A tyrosine lies along one strand of the target, a DUF2577 domain-containing protein from Blautia, offering a ring to lean against and a hydroxyl for hydrogen bonds. The binder is a nanobody with three variable loops, CDR1 to CDR3.

Target sequence: MAQNITEIIRAIAEQSMPHIVIGYIQTVEPLEVILIDDINISLSDQSVIVPSGKQPLQAGDQWYLLAVNRNKIYYFLDKI

Starting nanobody: EVQLVESGGGLVQAGGSLRLSCVASGIGASLEYMAWYRQPPGNERDWVATIVKESTSYADSVKGRFTVSRDNAKNTLYLQMNSLEPEDTATYYCWDVSKRIWGQGTLVTVSS

Every structure and outcome here is a computed guess, presumably reasonable but never measured. Numbering runs sequentially along each chain, not by an antibody scheme. Each step changes the incumbent, the best binder so far.

## Step 1: Positions 55, 95 and 100

Q: The starting binder has no reliable placement on the target. Is S to L at position 55 (CDR2), with W to S at 95 and R to F at 100 (CDR3), a predicted improvement?

A: No, a step backward. The variant cannot be placed either, so contacts offer no explanation.

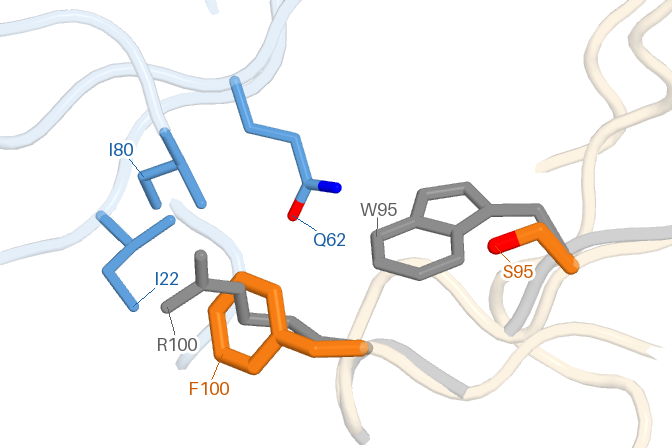
Changes R to F at 100 and W to S at 95, old binder overlaid on the new pose, with old side chains gray, new ones orange and target I22, Q62 and I80 blue. Throughout, dashed lines are the polar contacts of just the one model drawn; the text counts only contacts that most of the models share.

## Step 2: Positions 33, 57 and 100

Q: Does Y to F at position 33 (CDR1), with S to L at 57 (CDR2) and R to M at 100, favour binding?

A: It is predicted to disfavour binding. The placement stays uncertain.

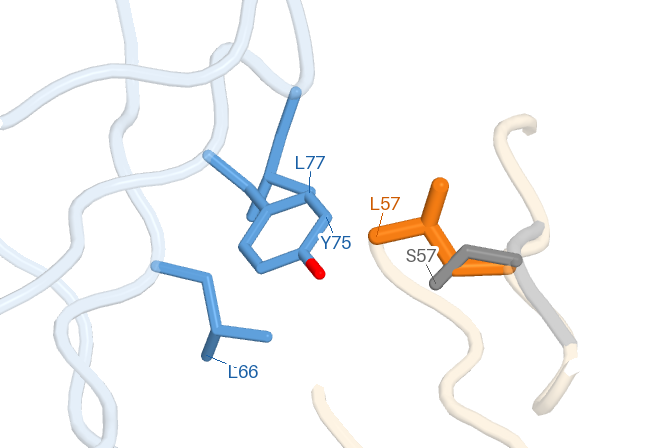
S to L at 57 with target L66, Y75 and L77, old binder overlaid on the new pose.

## Step 3: Positions 33 and 50

Q: Is Y to L at position 33, with T to S at 50 (CDR2), a help or a hindrance?

A: A predicted hindrance, again without trustworthy contacts. The starting design remains the incumbent.

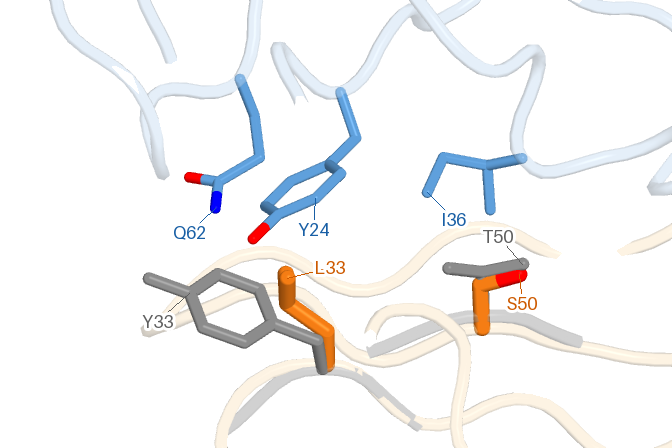
Y to L at 33 and T to S at 50 with target Y24, I36 and Q62, old binder overlaid on the new pose.

## Step 4: Positions 32, 33 and 50

Q: Does E to K at position 32 (CDR1), with Y to L at 33 and T to S at 50, weaken or strengthen the grip?

A: It strengthens the predicted grip, and all three changes carry forward. A pose emerges: K32 rests on target I39, L33 touches target Y24, I34 and I39, and S50 hydrogen-bonds to target Y24.

Only K32 separates this variant from step 3, so lysine makes the difference in this background. Its long hydrocarbon stem probably suits an isoleucine neighbour better than glutamate does.

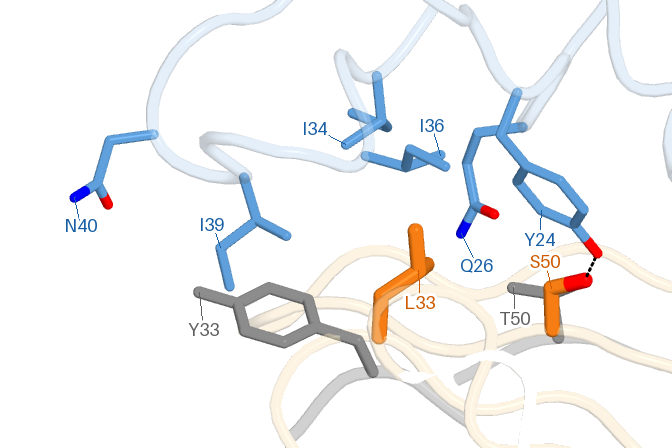
Y to L at 33 and T to S at 50 with target Y24, I34 and I39.

## Step 5: Positions 52, 57 and 100

Q: In CDR2, V52 touches target Q26, I34 and I39, and S57 hydrogen-bonds to the target's Q26 backbone; R100 has no steady partner. Is V to L at position 52, with S to G at 57 and R to W at 100, an upgrade or a downgrade?

A: A predicted downgrade. The pose becomes uncertain. Leucine may fit poorly and glycine removes a hydroxyl, but no change is isolated.

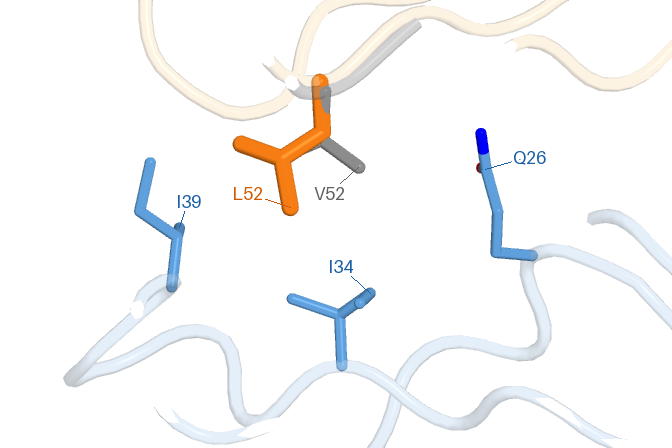
V to L at 52 with target Q26, I34 and I39, variant overlaid on the earlier pose.

## Step 6: Positions 52 and 98

Q: V52 has those same neighbours, and S98 (CDR3) hydrogen-bonds to the target's I36 backbone. How is binding affected by V to I at position 52 and S to L at 98?

A: Very positively, the prediction says, making this the incumbent. I52 keeps valine's partners, while L98 nestles against target I36 and I39. The binder's S50 backbone gains a hydrogen bond to target Q26, although L33 leaves target I39 and framework Y37 loses its bond to the target's G60 backbone. Covering nonpolar surface plausibly outweighs the losses, though neither change earns the credit alone.

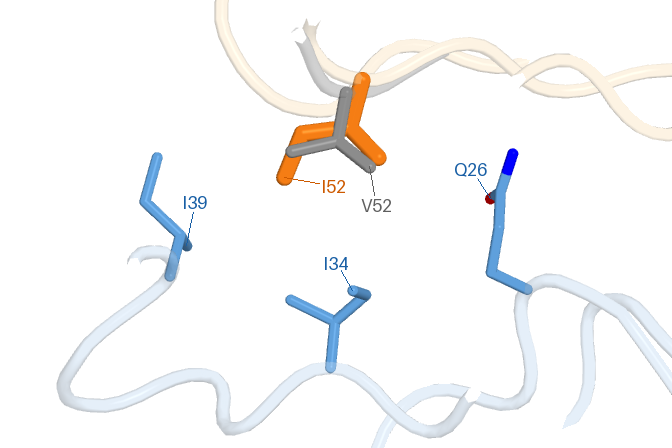
V to I at 52 with target Q26, I34 and I39.

## Step 7: Positions 50 and 100

Q: S50 hydrogen-bonds to target Y24 and Q26, and R100 now bonds to target Q62. Is S to T at position 50, with R to K at 100, an improvement?

A: No, a large predicted step backward. T50 keeps its bond to target Y24 and its backbone bond to target Q26, but loses the side-chain bond to the latter. K100 finds no lasting partner. Threonine's extra methyl and lysine's shorter reach may each upset hydrogen-bond geometry.

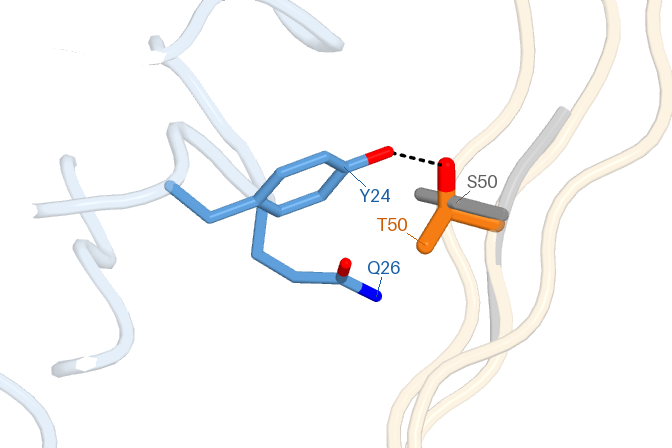
S to T at 50 with target Y24 and Q26.

## Step 8: Positions 52, 98 and 99

Q: I52 touches target Q26, I34 and I39, L98 touches target I36 and I39, and K99 (CDR3) has no regular partner. Does I to V at position 52, with L to I at 98 and K to R at 99, favour binding?

A: It favours predicted binding and becomes the incumbent. V52 keeps the same neighbours, I98 touches only target I36, and R99 stays free. Binder Y37 regains its bond to the target's G60 backbone, which may help, but the contacts do not clearly explain the gain.

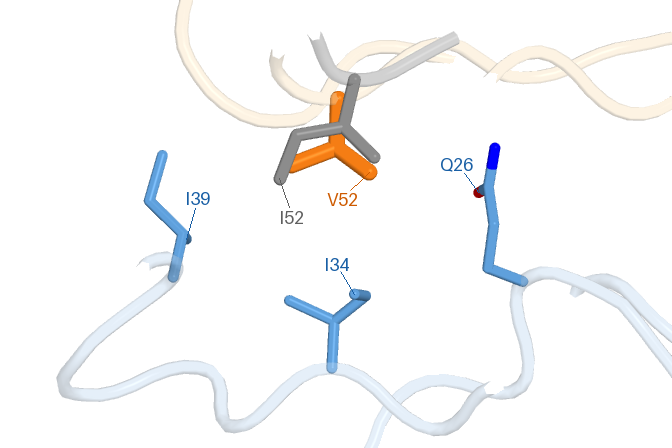
I to V at 52 with target Q26, I34 and I39.

## Step 9: Positions 33 and 95

Q: L33 leans on target Y24, and W95 grazes target Q62. Is L to H at position 33, with W to G at 95, a help or a hindrance?

A: A large predicted hindrance. H33 meets target I39 instead, and G95 has no steady contact. Binder V52 and K53 gain contacts, but K32 leaves target I39, while framework W47 loses its bond to target Y24 and S50 its packing there. The fit around the tyrosine seems disturbed.

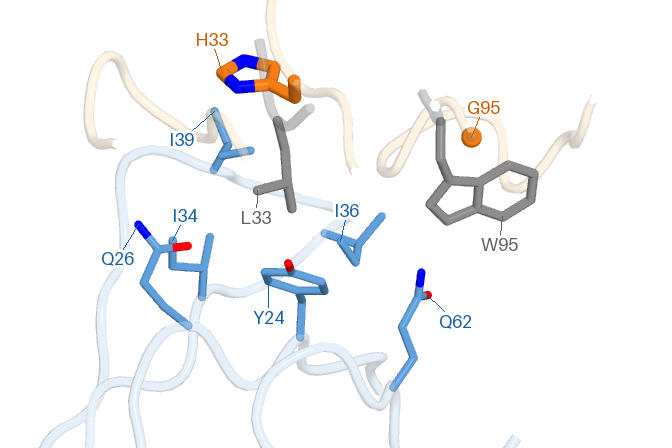
L to H at 33 and W to G at 95 with target Y24, I39 and Q62.

## Step 10: Positions 55 and 57

Q: S55 hydrogen-bonds to target Q26 and E32, and S57 to the target's Q26 backbone. Does S to A at position 55, with S to T at 57, weaken or strengthen the grip?

A: It greatly weakens the modelled grip. T57 keeps its bond and also touches target T27, but A55 merely brushes target Q26. Binder S50 loses its bonds to target Q26, and W47 its bond to target Y24. Removing the hydroxyl at 55 may unravel a shared network, though T57 could contribute.

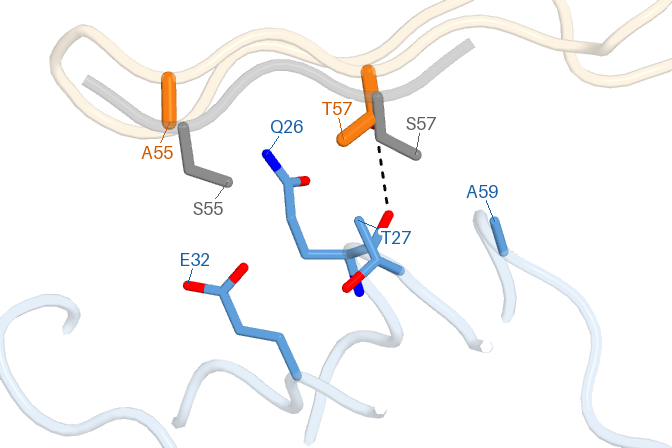
S to A at 55 and S to T at 57 with target Q26, T27 and E32.

## Step 11: Positions 33, 53 and 97

Q: L33 touches target Y24, K53 (CDR2) hydrogen-bonds to target N40, and V97 (CDR3) lies against target Y24 and Q62. Is L to I at position 33, with K to N at 53 and V to Q at 97, an upgrade or a downgrade?

A: A steep predicted downgrade, with no dependable pose. Polar glutamine may suit the ring poorly, and asparagine may lack lysine's reach.

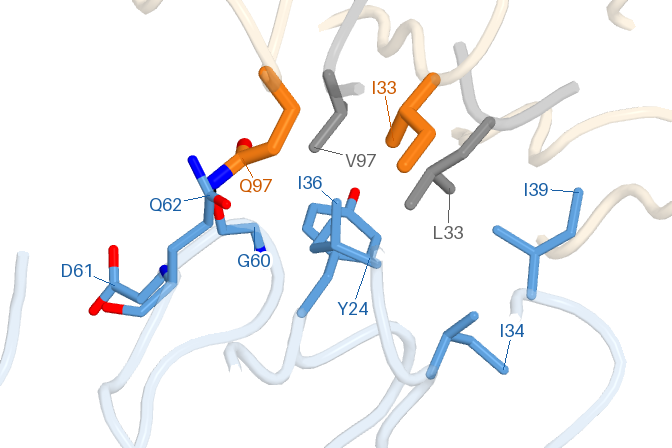
V to Q at 97 and L to I at 33 with target Y24, I36 and Q62.

## Step 12: Positions 51 and 97

Q: I51 (CDR2) grazes target Q26, while V97 touches target Y24 and Q62. How is binding affected by I to P at position 51 and V to A at 97?

A: Very negatively, by prediction. The placement is unclear. Proline could distort the binder's backbone, and alanine offers less surface to the tyrosine.

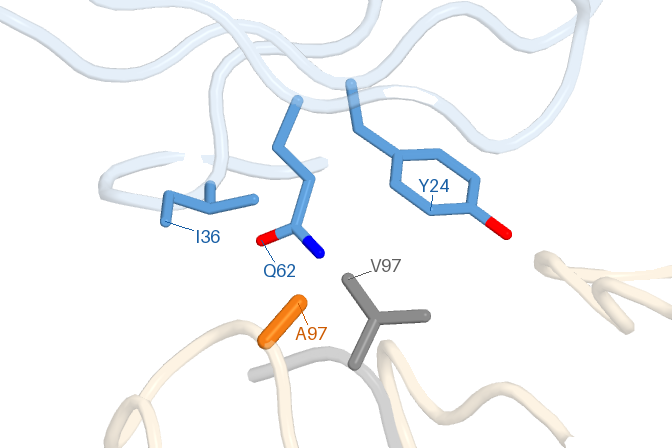
V to A at 97 with target Y24, I36 and Q62.

## Step 13: Positions 50, 52 and 97

Q: S50 and V97 both meet target Y24, and V52 touches target Q26, I34 and I39. Is S to G at position 50, with V to L at 52 and V to I at 97, an improvement?

A: No, a large predicted setback, leaving no reliable pose. Glycine lacks serine's hydroxyl, and the larger side chains may crowd the site. Leucine at 52 again accompanies a loss, but never appears alone.

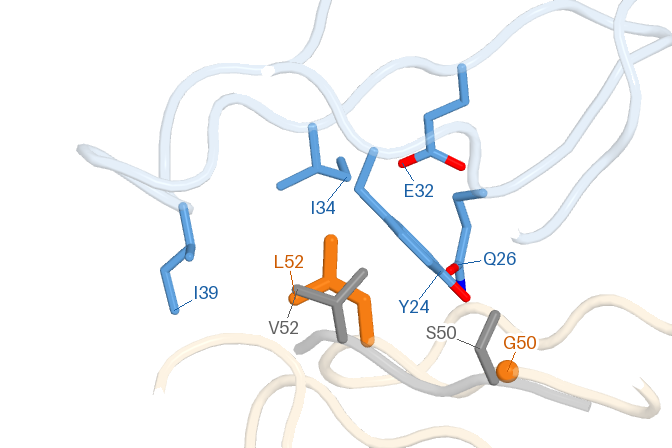
V to L at 52 and S to G at 50 with target Y24, Q26, I34 and I39.

## Step 14: Positions 50 and 100

Q: S50 bonds to target Y24 and Q26, and R100 to target Q62. Does S to F at position 50, with R to F at 100, favour binding?

A: It strongly disfavours predicted binding, and the pose is uncertain. Phenylalanine cannot make those side-chain hydrogen bonds and is probably too bulky at 50.

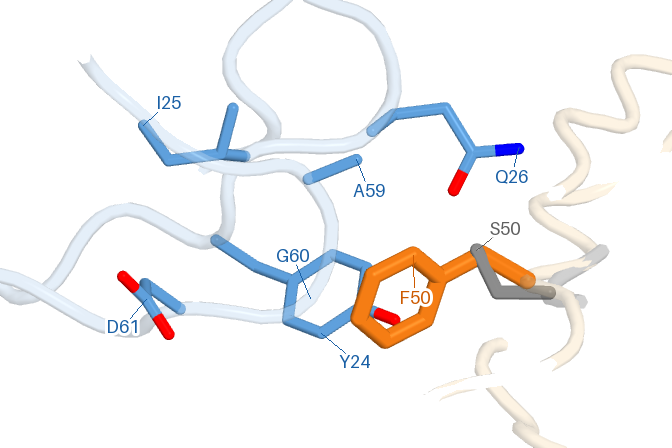
S to F at 50 with target Y24, Q26 and G60, variant overlaid on the earlier pose.

## Step 15: Positions 33, 55 and 97

Q: L33 touches target Y24, S55 bonds to target Q26 and E32, and V97 touches target Y24 and Q62. Is L to N at position 33, with S to E at 55 and V to I at 97, a help or a hindrance?

A: A major predicted hindrance. E55 keeps its backbone bond to target Q26 but brings negative charge near target E32, which likely repels it. N33 shifts to target I39 and I97 loses target Q62. Binder K32, S50 and K53 also shed contacts, so charge may be only part of the cause.

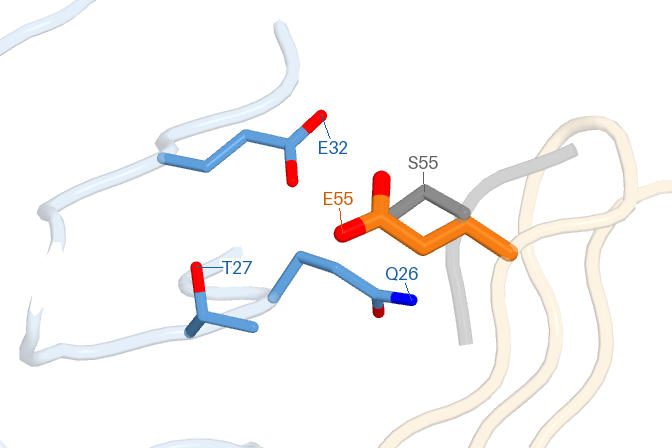
S to E at 55 with target Q26, T27 and E32.

## Step 16: Positions 35, 53 and 56

Q: A35 (CDR1) skims target Y24, K53 bonds to target N40, and T56 (CDR2) brushes target Q26 and T27. Does A to F at position 35, with K to N at 53 and T to Q at 56, weaken or strengthen the grip?

A: It sharply weakens the computed grip, and no clear pose remains. Phenylalanine may lack room beside the tyrosine, and asparagine may again fall short.

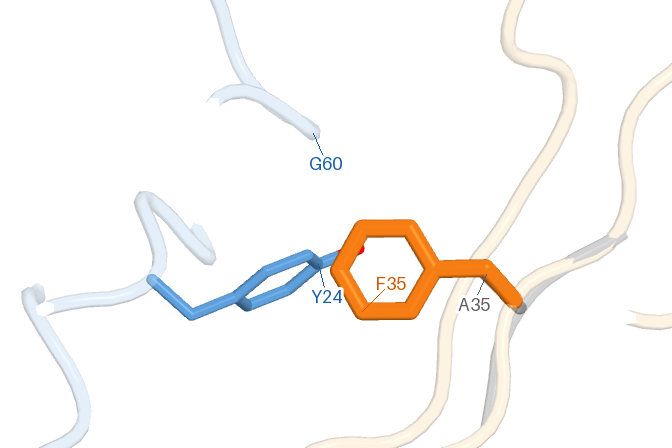
A to F at 35 with target Y24 and G60, variant overlaid on the earlier pose.

## Step 17: Positions 57 and 97

Q: S57 bonds to the target's Q26 backbone, and V97 touches target Y24 and Q62. Is S to R at position 57, with V to I at 97, an upgrade or a downgrade?

A: A large predicted downgrade, without a trustworthy placement. Both changes add bulk at close contacts, so crowding is plausible.

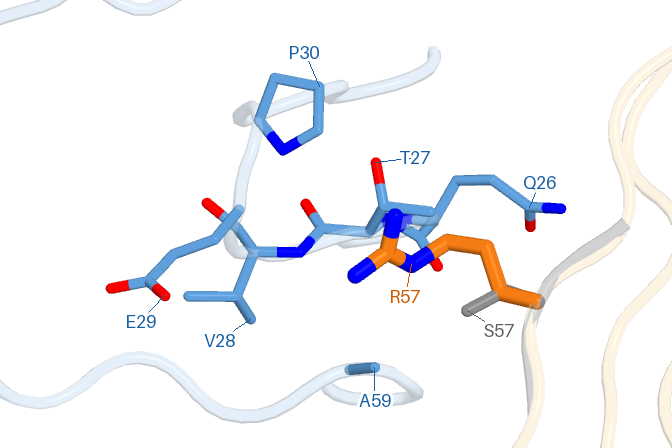
S to R at 57 with target Q26, T27 and E29, variant overlaid on the earlier pose.

## Step 18: Positions 33 and 53

Q: L33 touches target Y24, and K53 bonds to target N40. How is binding affected by L to F at position 33 and K to R at 53?

A: Very negatively, as modelled. F33 trades the tyrosine for target I34 and I39, while R53 bonds to the target's S42 and I39 backbone. Binder I98 gains target I39, but K32 and V52 lose it, and S50 loses its backbone bond to target Q26. The new contacts apparently fail to repay those displaced.

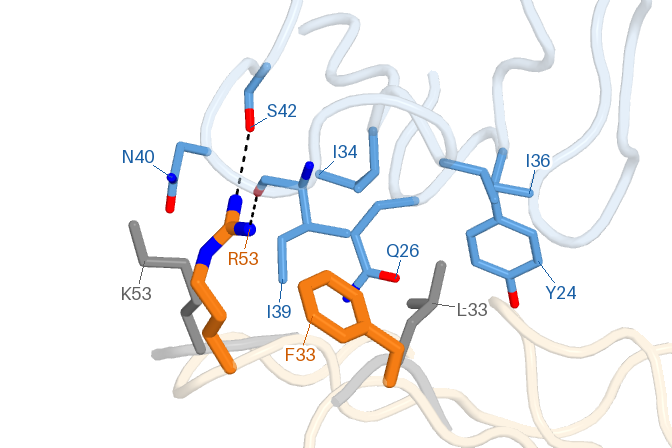
K to R at 53 and L to F at 33 with target Y24, I34, I39, N40 and S42.

## What the target wants

The best design comes from step 8: EVQLVESGGGLVQAGGSLRLSCVASGIGASLKLMAWYRQPPGNERDWVASIVKESTSYADSVKGRFTVSRDNAKNTLYLQMNSLEPEDTATYYCWDVIRRIWGQGTLVTVSS

It differs from the start by K32, L33, S50, I98 and R99. Its predicted binding is far better, with moderate confidence in the interface.

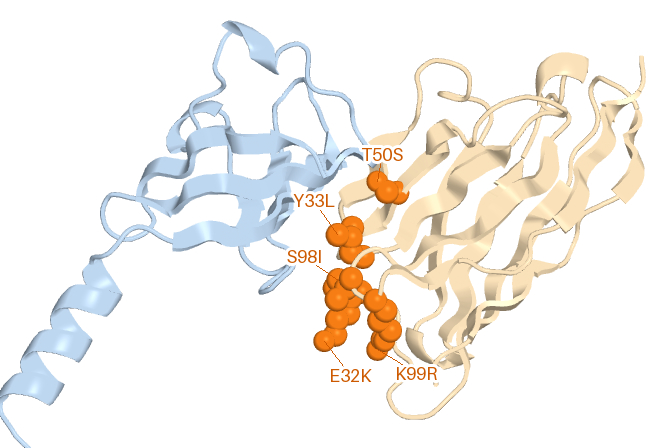
The final complex, target pale blue and binder pale orange, with side chains that differ from the start as orange spheres.

Around target Y24, the predictions favour modest nonpolar side chains, binder L33 and V97, with hydrogen bonds from W47 and S50. Along target Q26 and E32, they favour small hydroxyls: serines at binder positions 50, 55 and 57. Over target I34, I36 and I39, they favour lysine at 32, valine or isoleucine at 52, and isoleucine or leucine at 98. Binder Y37, K53 and R100 add hydrogen bonds to target G60, N40 and Q62, respectively.

Because the changes come in groups, the warnings are tentative. The predictions favour avoiding bulk at binder positions 35, 50 and 57, proline at 51, leucine at 52, an acid or a missing hydroxyl at 55, replacements for K53, V97 or R100, and anything that draws position 33 away from the target's tyrosine.